Side-chain substitutions in a nanobody against a DUF4176 protein

The target is a DUF4176 domain-containing protein from Weissella minor.

Target sequence: MELASFNEMKGTIMELEYLPLGSVVKLKGGDAELMIIGRLPIMSNEEQSEALVYDYMACLDPVGVNVEEAYYFNQDDINEVVFEGYASKQEVEFQNKLAQWLVENDGKFQKGRVD

Starting nanobody sequence: QVQLVESGGGLVQPGGSLRLSCAASGSTYRLLNVGWYRQAPGKQRELVAHILLLGSTNYADSVKGRFTISRDNAKNTVYLQMNSLKPEDTAVYYCNEDPSGYDGFILVIRKKPGSWGQGTQVTVSS

Here is the predicted structure of the unmutated complex.
């Protein structure tokens, strides 16, 4: 097997804008460990006239997904990255789609805030 | 609790048209992915048409070419234009938001479960 691929693949690995799924973080002002299970969720609530976008959706590690108690936050809310999740080639391609989507939809959604 | 409010129903002859409207109760709730449903007496509620936050649409086979779902995000309203109405279209029509799901690859979250409103009666009769 030709091994130009291994060094070449490392040379093409790009720094991702978002943490991969399965990453575990702690937020500013809290000690809970949160596992990232989604990127760029869009939601609405009764107190806002606009749809809200967050950088991340997470669940409590190690409990797992609870649809009514998921956590939503942004890059600036992260205090510590405890573990960085798996980033396949498909993850890199997916994040390129997210970045393109953000450019195409700039200004259409209000950024949500952690309270 | 937020409820969607349906309006625009009425009595119409076969071949006629109606335009239904779907808006949130209160002034601040922003509609995301929305479906129009209908329920005739003694039948199950069925999806009629569906529109995603960014405008993609889908229709039940029985209404394709006759019904058009649309949205006006500035007015925060979803519409169902119903043309060439048939007696089989007689039902109470409801709108509701989808459960959390996708618009393409973008995850769209409904933070609270939706509830059904009162609906709007559409009667197609000669």

All structures here are computer models, and every effect on binding is predicted from them rather than measured.

The first variant makes Thr28Glu/Phe105Tyr in the starting nanobody. In CDR1, Thr28 hydrogen-bonds to the backbone of target Glu46 and Ser49. In CDR3, Phe105 lies against the target's helical residues Phe94, Lys97, Leu98 and Trp101. The prediction is essentially no change in binding. Glu28 rests against Ser49 without the hydrogen bonds, and Tyr105 keeps only Phe94 and Lys97. The contacts do not explain why these losses cost so little. The starting design remains the parent, meaning the best design so far, on which the next variant is built.

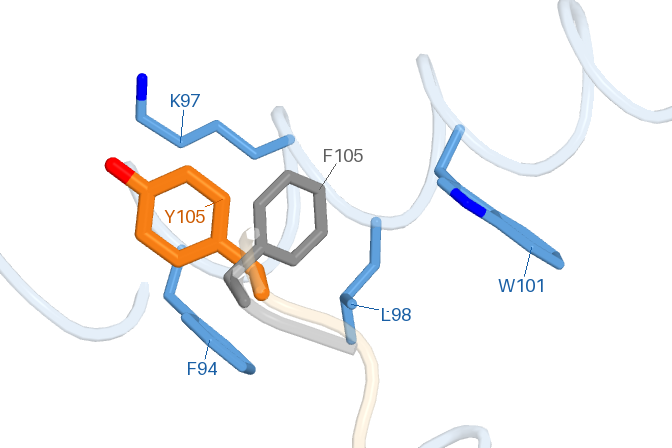
Binder Phe105Tyr beside target Phe94, Lys97, Leu98 and Trp101, with the old side chain gray, the new one orange and target residues blue. In every panel, a dashed line is a polar contact in that particular model; the description keeps to bonds found in a majority of the models.

Thr28Gln/Leu32Ile/Ile106Thr replaces the same hydrogen-bonding threonine, along with Leu32, which touches target Ser44, and Ile106, which meets target Ile42 and Trp101. This set is predicted to underperform the parent by a wide margin, and no reliable bound arrangement emerges. Threonine may be too small and polar for the nonpolar neighbors of position 106, although any of the three substitutions could contribute.

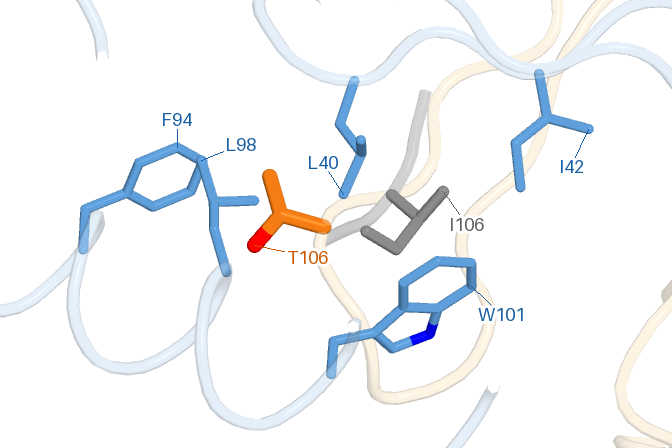
Binder Ile106Thr, overlaid on the parent's pose, near target Leu40, Ile42 and Trp101.

Phe105Leu/Ile106Thr/Leu107Ser alters consecutive CDR3 residues. The first two share target Trp101, while Leu107 forms a backbone hydrogen bond with target Ile42. Predicted affinity worsens sharply, and the nanobody cannot be placed with confidence. Removing so much nonpolar surface probably weakens the loop's hold on this hydrophobic patch.

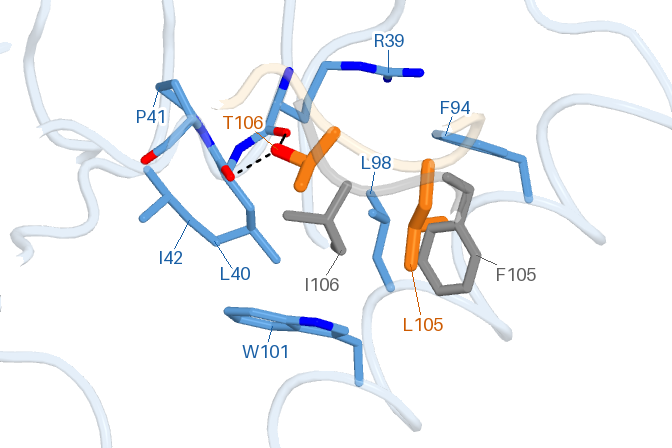
Binder Phe105Leu/Ile106Thr near target Ile42, Phe94, Leu98 and Trp101.

Thr28Val/Phe105Leu/Ile109Asp revisits the contacts with the target's Glu46 loop and Trp101 helix and adds another CDR3 site. Ile109 pairs its backbone with target Ile42 and sets its side chain against target Met43, Met57 and Tyr72. Computed affinity turns out far lower, with no dependable model of the complex. Burying a charged aspartate among those strand residues is one likely penalty.

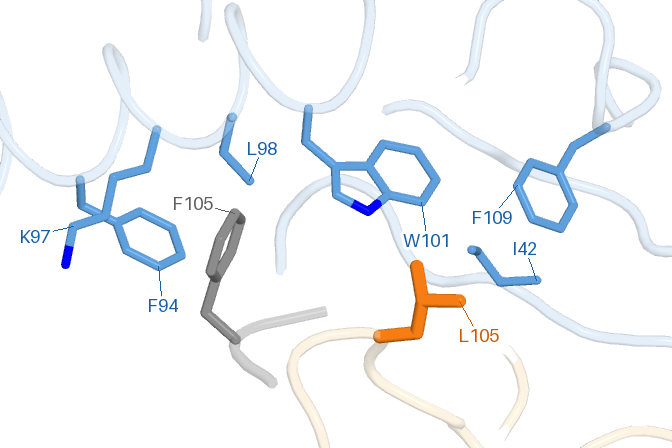
Binder Phe105Leu, overlaid on the parent's pose, near target Phe94, Lys97, Leu98 and Trp101.

Tyr29Asp/Leu107Asp replaces a CDR1 tyrosine that leans on target Glu46 and the leucine whose backbone bonds to target Ile42. The prediction is a much worse binder, whose position on the target is uncertain. Asp29 might repel Glu46, and Asp107 might be costly to strip of water as the backbones pair.

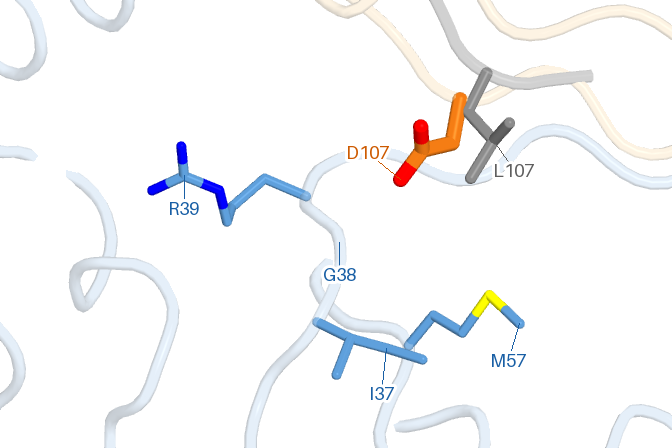
Binder Leu107Asp near target Ile37, Gly38, Arg39 and Met57.

Arg30Lys/Leu54Tyr spans two loops. Arg30 in CDR1 has a backbone hydrogen bond to target Ser44 and touches target Glu50 and Ala51, while Leu54 in CDR2 sits against target Trp101 and Phe109. The pair is expected to fall far short of the parent. Without a trustworthy pose the cause is unclear, though tyrosine may fit poorly beside the two target rings.

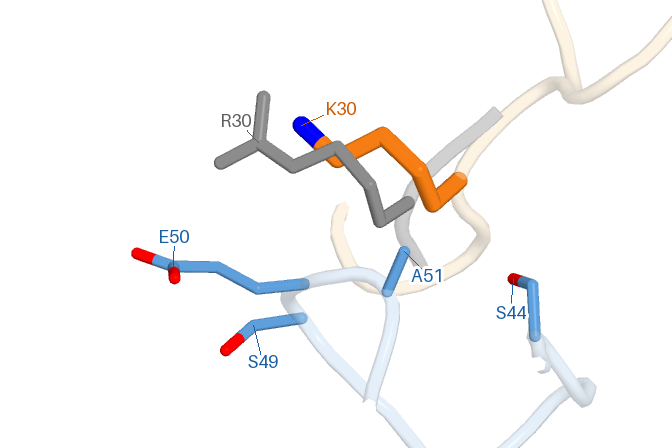
Binder Arg30Lys near target Ser44, Ser49, Glu50 and Ala51.

Thr28Ser/Ile109Phe trims the residue bonded to target Glu46 and Ser49 and enlarges the one facing target Met43, Met57 and Tyr72. Modelled affinity worsens, and the binding geometry is unresolved. Since serine retains a hydroxyl, the bulkier phenylalanine is the more natural suspect, but its effect is not isolated.

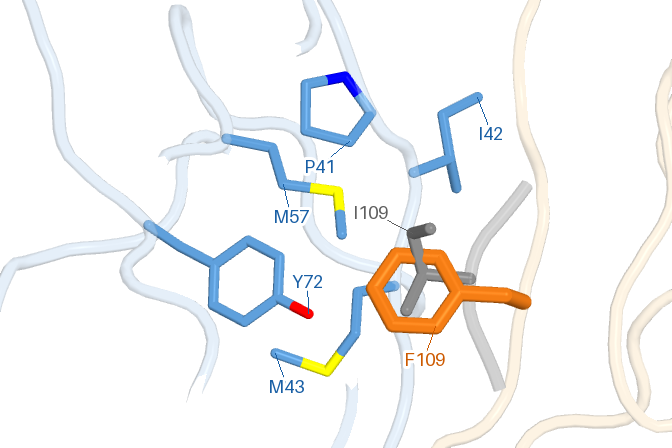
Binder Ile109Phe near target Met43, Met57 and Tyr72.

Tyr29Trp/Leu54Phe/Ile109Leu puts larger side chains at the contacts with target Glu46 and with target Trp101 and Phe109, and moves the branch point of the residue against target Met43. Predicted binding comes out much weaker, and no convincing interface forms. All three replacements are largely hydrophobic, which suggests that shape matters as well as polarity.

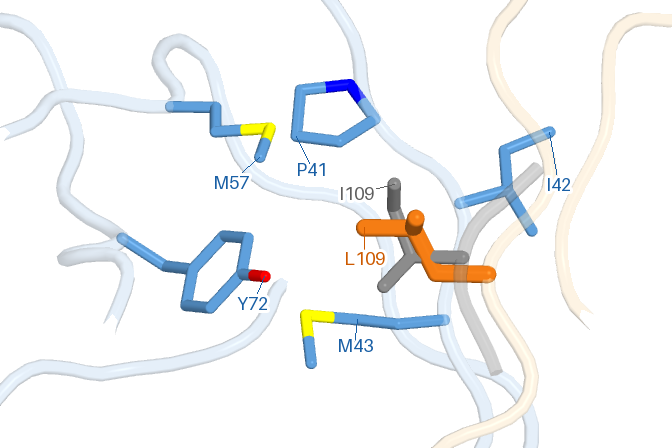
Binder Ile109Leu near target Ile42, Met43, Met57 and Tyr72.

Leu53Tyr/Ile109Met/Lys111Met changes a CDR2 leucine that touches target Ile42 and Phe109, plus two CDR3 residues that lie on target Met43. The computed result is a far poorer binder with no settled orientation. Tyrosine may crowd its site, or flexible methionine may support backbone pairing less well than the strand-favoring isoleucine.

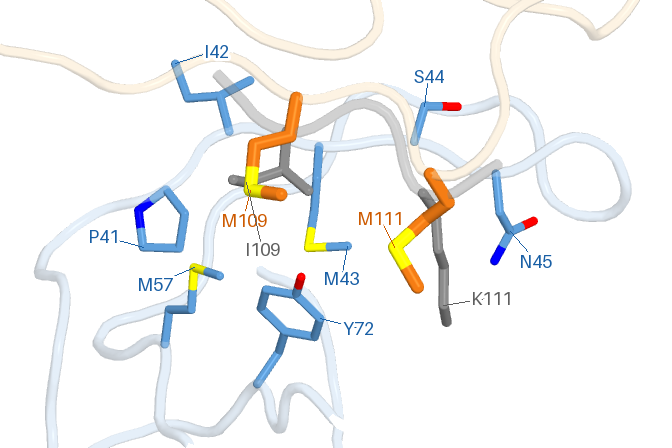
Binder Ile109Met/Lys111Met near target Met43, Ser44, Met57 and Tyr72.

Tyr29Ser/Phe105Glu/Ile109Leu removes the rings that meet target Glu46 and the Trp101 helix, and again reshapes the contact with target Met43. The variant is predicted to trail the parent badly, and its contacts cannot be assigned reliably. Glutamate seems ill suited to the mostly nonpolar helix face, even with target Lys97 nearby, although the other substitutions may share the blame.

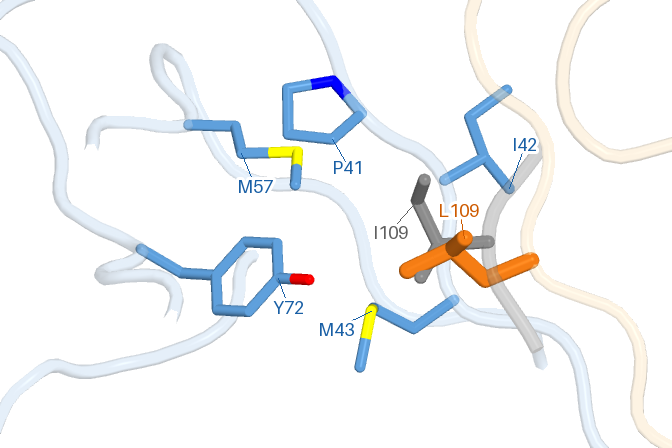
Binder Ile109Leu beside target Pro41, Ile42, Met43, Met57 and Tyr72.

Tyr29Leu/Leu54Ile exchanges the ring on target Glu46 for an aliphatic group and shifts the branching of the residue on target Trp101 and Phe109. Predicted affinity declines. Leu29 reaches target Ser44 as well as Glu46, but Ile54 only grazes Trp101 and leaves Phe109, and the binder's framework Val2 loses Glu46. Thinner packing against the aromatic pair is a plausible cause.

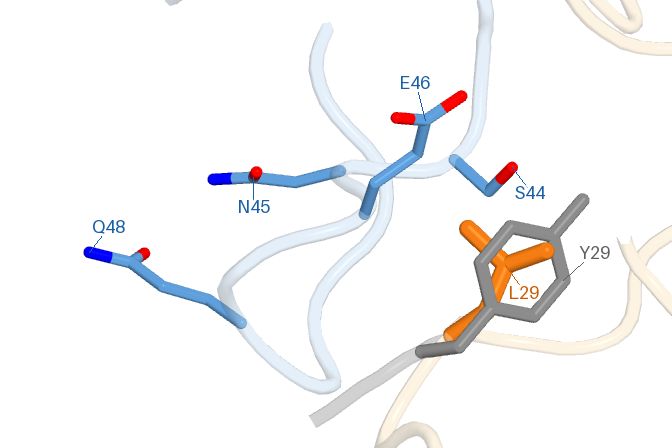
Binder Tyr29Leu near target Ser44, Asn45, Glu46 and Gln48.

Leu32Phe/Ser100Leu enlarges the CDR1 residue touching target Ser44 and a CDR3 serine that has no persistent contact. Computed affinity turns out higher. Phe32 spreads across target Met43, Ser44 and Ala51, and Leu100 finds target Val67. Elsewhere, binder Tyr29 and Arg30 engage target Gln48 and binder Arg110 meets Ser44, while binder Val2, Arg30 and Leu53 give up some packing. Added nonpolar contact probably helps, though the credit cannot be divided. This variant becomes the parent.

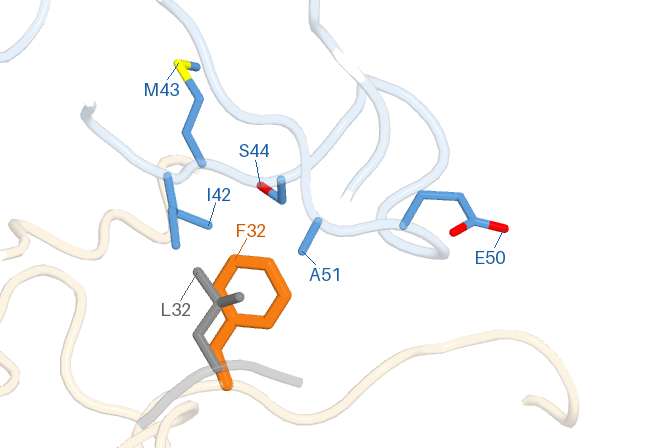
Binder Leu32Phe near target Met43, Ser44 and Ala51.

Tyr29Asn/Arg110Tyr alters two partners of target Gln48. Tyr29 now lies against it, and Arg110 hydrogen-bonds to it while touching target Ser44. The prediction is a much weaker binder with no well-defined docking position. Disturbing both contacts at once may loosen the grip on this target loop.

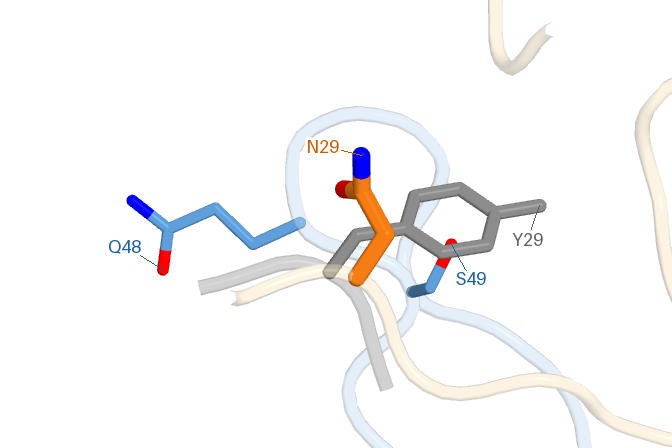
Binder Tyr29Asn near target Gln48 and Ser49.

Arg110Gln/Lys111Arg replaces the same arginine at target Ser44 and Gln48, together with the lysine on target Met43. This pair is predicted to roughly match the parent and is not carried forward. Gln110 hydrogen-bonds to Ser44, and Arg111 keeps Met43 while adding a backbone bond to Ser44. Binder Leu54 and Lys112 pick up target Ile42 and Gln48, respectively. These gains may simply offset the lost bond to Gln48.

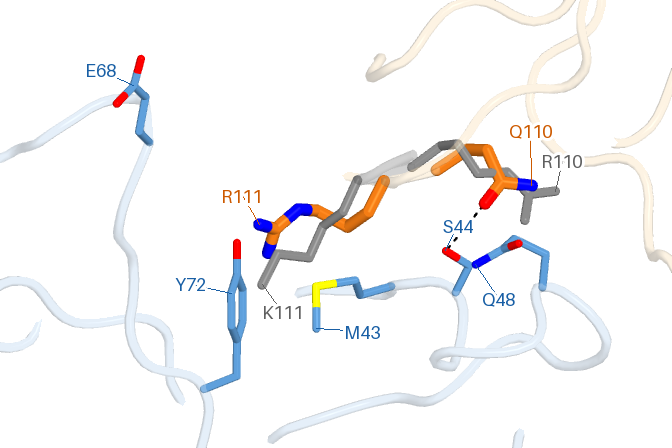
Binder Arg110Gln/Lys111Arg near target Met43, Ser44, Gln48, Glu68 and Tyr72.

Phe105Leu/Ile106Met/Val108Trp involves Phe105 on the target helix, Ile106 against target Leu40, Ile42 and Trp101, and Val108, which just brushes Ile42. Modelled affinity drops steeply. Leu105 loses Trp101, although Met106 adds target Leu98 and Trp108 covers target Ile42 and Ser44. The nanobody shifts, gaining contacts elsewhere but losing CDR1 contacts with target Gln48 and Ser49. The new bulk may displace it, a reminder that more local contact need not mean a better overall fit.

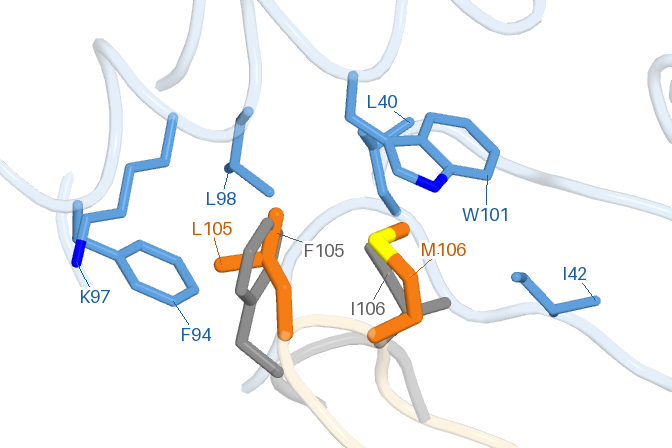
Binder Phe105Leu/Ile106Met near target Ile42, Phe94, Leu98 and Trp101.

Tyr29Val/Leu100Arg shrinks the residue on target Gln48 and puts a charge in place of the leucine on target Val67. Predicted affinity ends up far lower, and the bound structure is uncertain. Arginine may be a poor partner for the nonpolar Val67, but this variant does not separate the two effects.

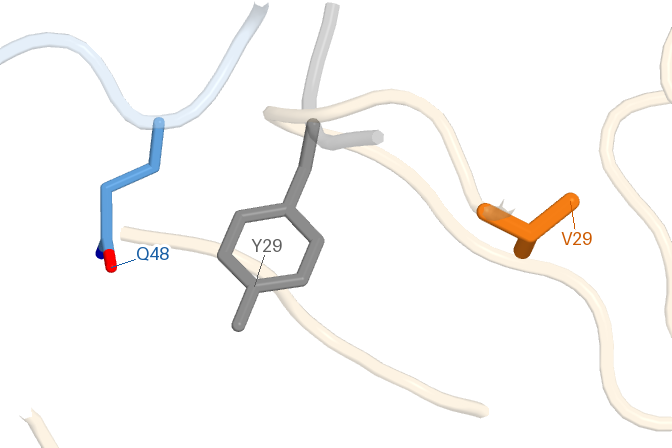
Binder Tyr29Val, overlaid on the parent's pose, beside target Gln48.

Tyr29Val/Phe32Leu/Leu53Ile changes the tyrosine on target Gln48, the phenylalanine across target Met43, Ser44 and Ala51, and a leucine that now only skims target Ile42, Ala51 and Phe109. The prediction is a better binder, which becomes the parent. Val29 meets target Glu46, the restored Leu32 keeps Ser44, and Ile53 settles against Phe109. Binder Arg110 and Lys111 gain hydrogen bonds to Ser44, binder Arg30 moves its backbone bond from Gln48 to target Ser49, and binder Leu100 slips off target Val67. Closer pairing along the target strand may explain the gain. Valine at position 29 is evidently acceptable here, which casts more suspicion on Arg100 in the previous variant.

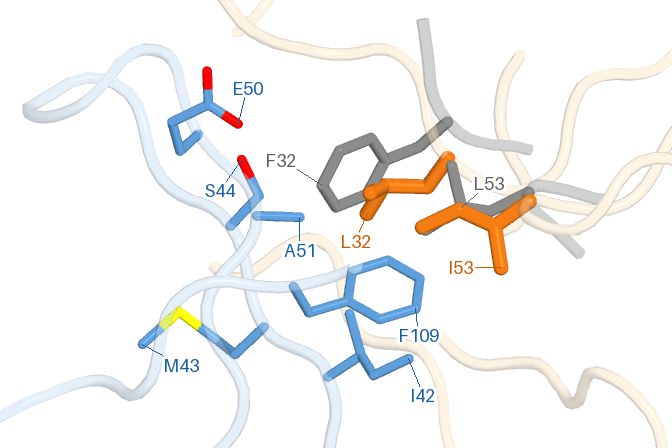
Binder Phe32Leu/Leu53Ile near target Ile42, Ser44, Ala51 and Phe109.

Leu52Ala/Pro99Met changes a CDR2 and a CDR3 residue, neither in regular contact with the target. The pair is predicted to outperform the parent and is kept. Ala52 still has no lasting contact, but Met99 reaches target Val67 and Glu68, and binder Leu107 gains target Pro41. The long methionine probably extends the interface, although removing the proline or shrinking residue 52 could also let the loops settle differently.

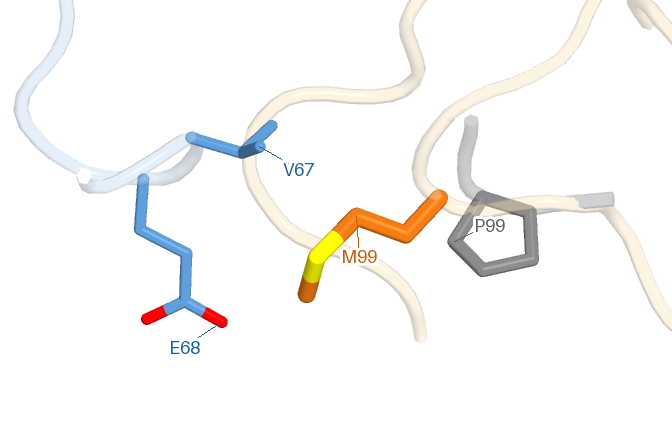
Binder Pro99Met near target Val67 and Glu68.

This last variant is the best overall. It carries Tyr29Val/Leu52Ala/Leu53Ile/Pro99Met/Ser100Leu, has a confidently modelled interface, and is predicted to bind far better than the starting design.

Final nanobody sequence: QVQLVESGGGLVQPGGSLRLSCAASGSTVRLLNVGWYRQAPGKQRELVAHIAILGSTNYADSVKGRFTISRDNAKNTVYLQMNSLKPEDTAVYYCNEDMLGYDGFILVIRKKPGSWGQGTQVTVSS

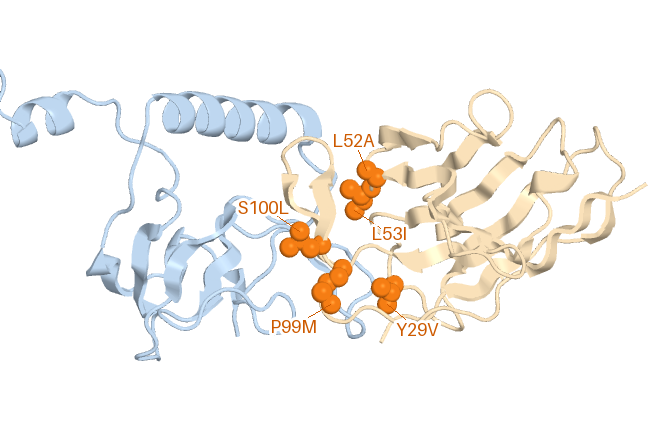
The whole final complex, with the target pale blue, the binder pale orange and side chains that differ from the start as orange spheres.

The predictions favor a binder whose CDR3 runs along target Ile42 to Ser44, held by backbone hydrogen bonds from binder Leu107, Ile109 and Lys111. Beside this pairing, they favor keeping the aromatic binder Phe105 on the target helix, the nonpolar binder Ile106 against target Leu40, Ile42 and Trp101, and the aliphatic binder Ile53 and Leu54 around target Phe109. Nonpolar side chains at binder positions 99 and 100, both touching target Val67 in the final model, each accompany a predicted gain.

There is more freedom in CDR1, where Val29, Leu32 and the backbone of Arg30 meet target Glu46, Ser44 and Ser49, respectively. Both leucine and phenylalanine appear at binder position 32 in improved designs. In CDR3, glutamine at 110 together with arginine at 111 is tolerated.

The predictions argue against new charges or small polar groups at binder positions 100, 105, 106, 107 and 109, against losing the ring at 105, and against adding rings at 53, 54 or 108. Every variant that replaces binder Leu54 or Ile109 is predicted to bind worse, even when the replacement is conservative. Because substitutions always come in groups, these preferences are inferences about each position and not isolated effects.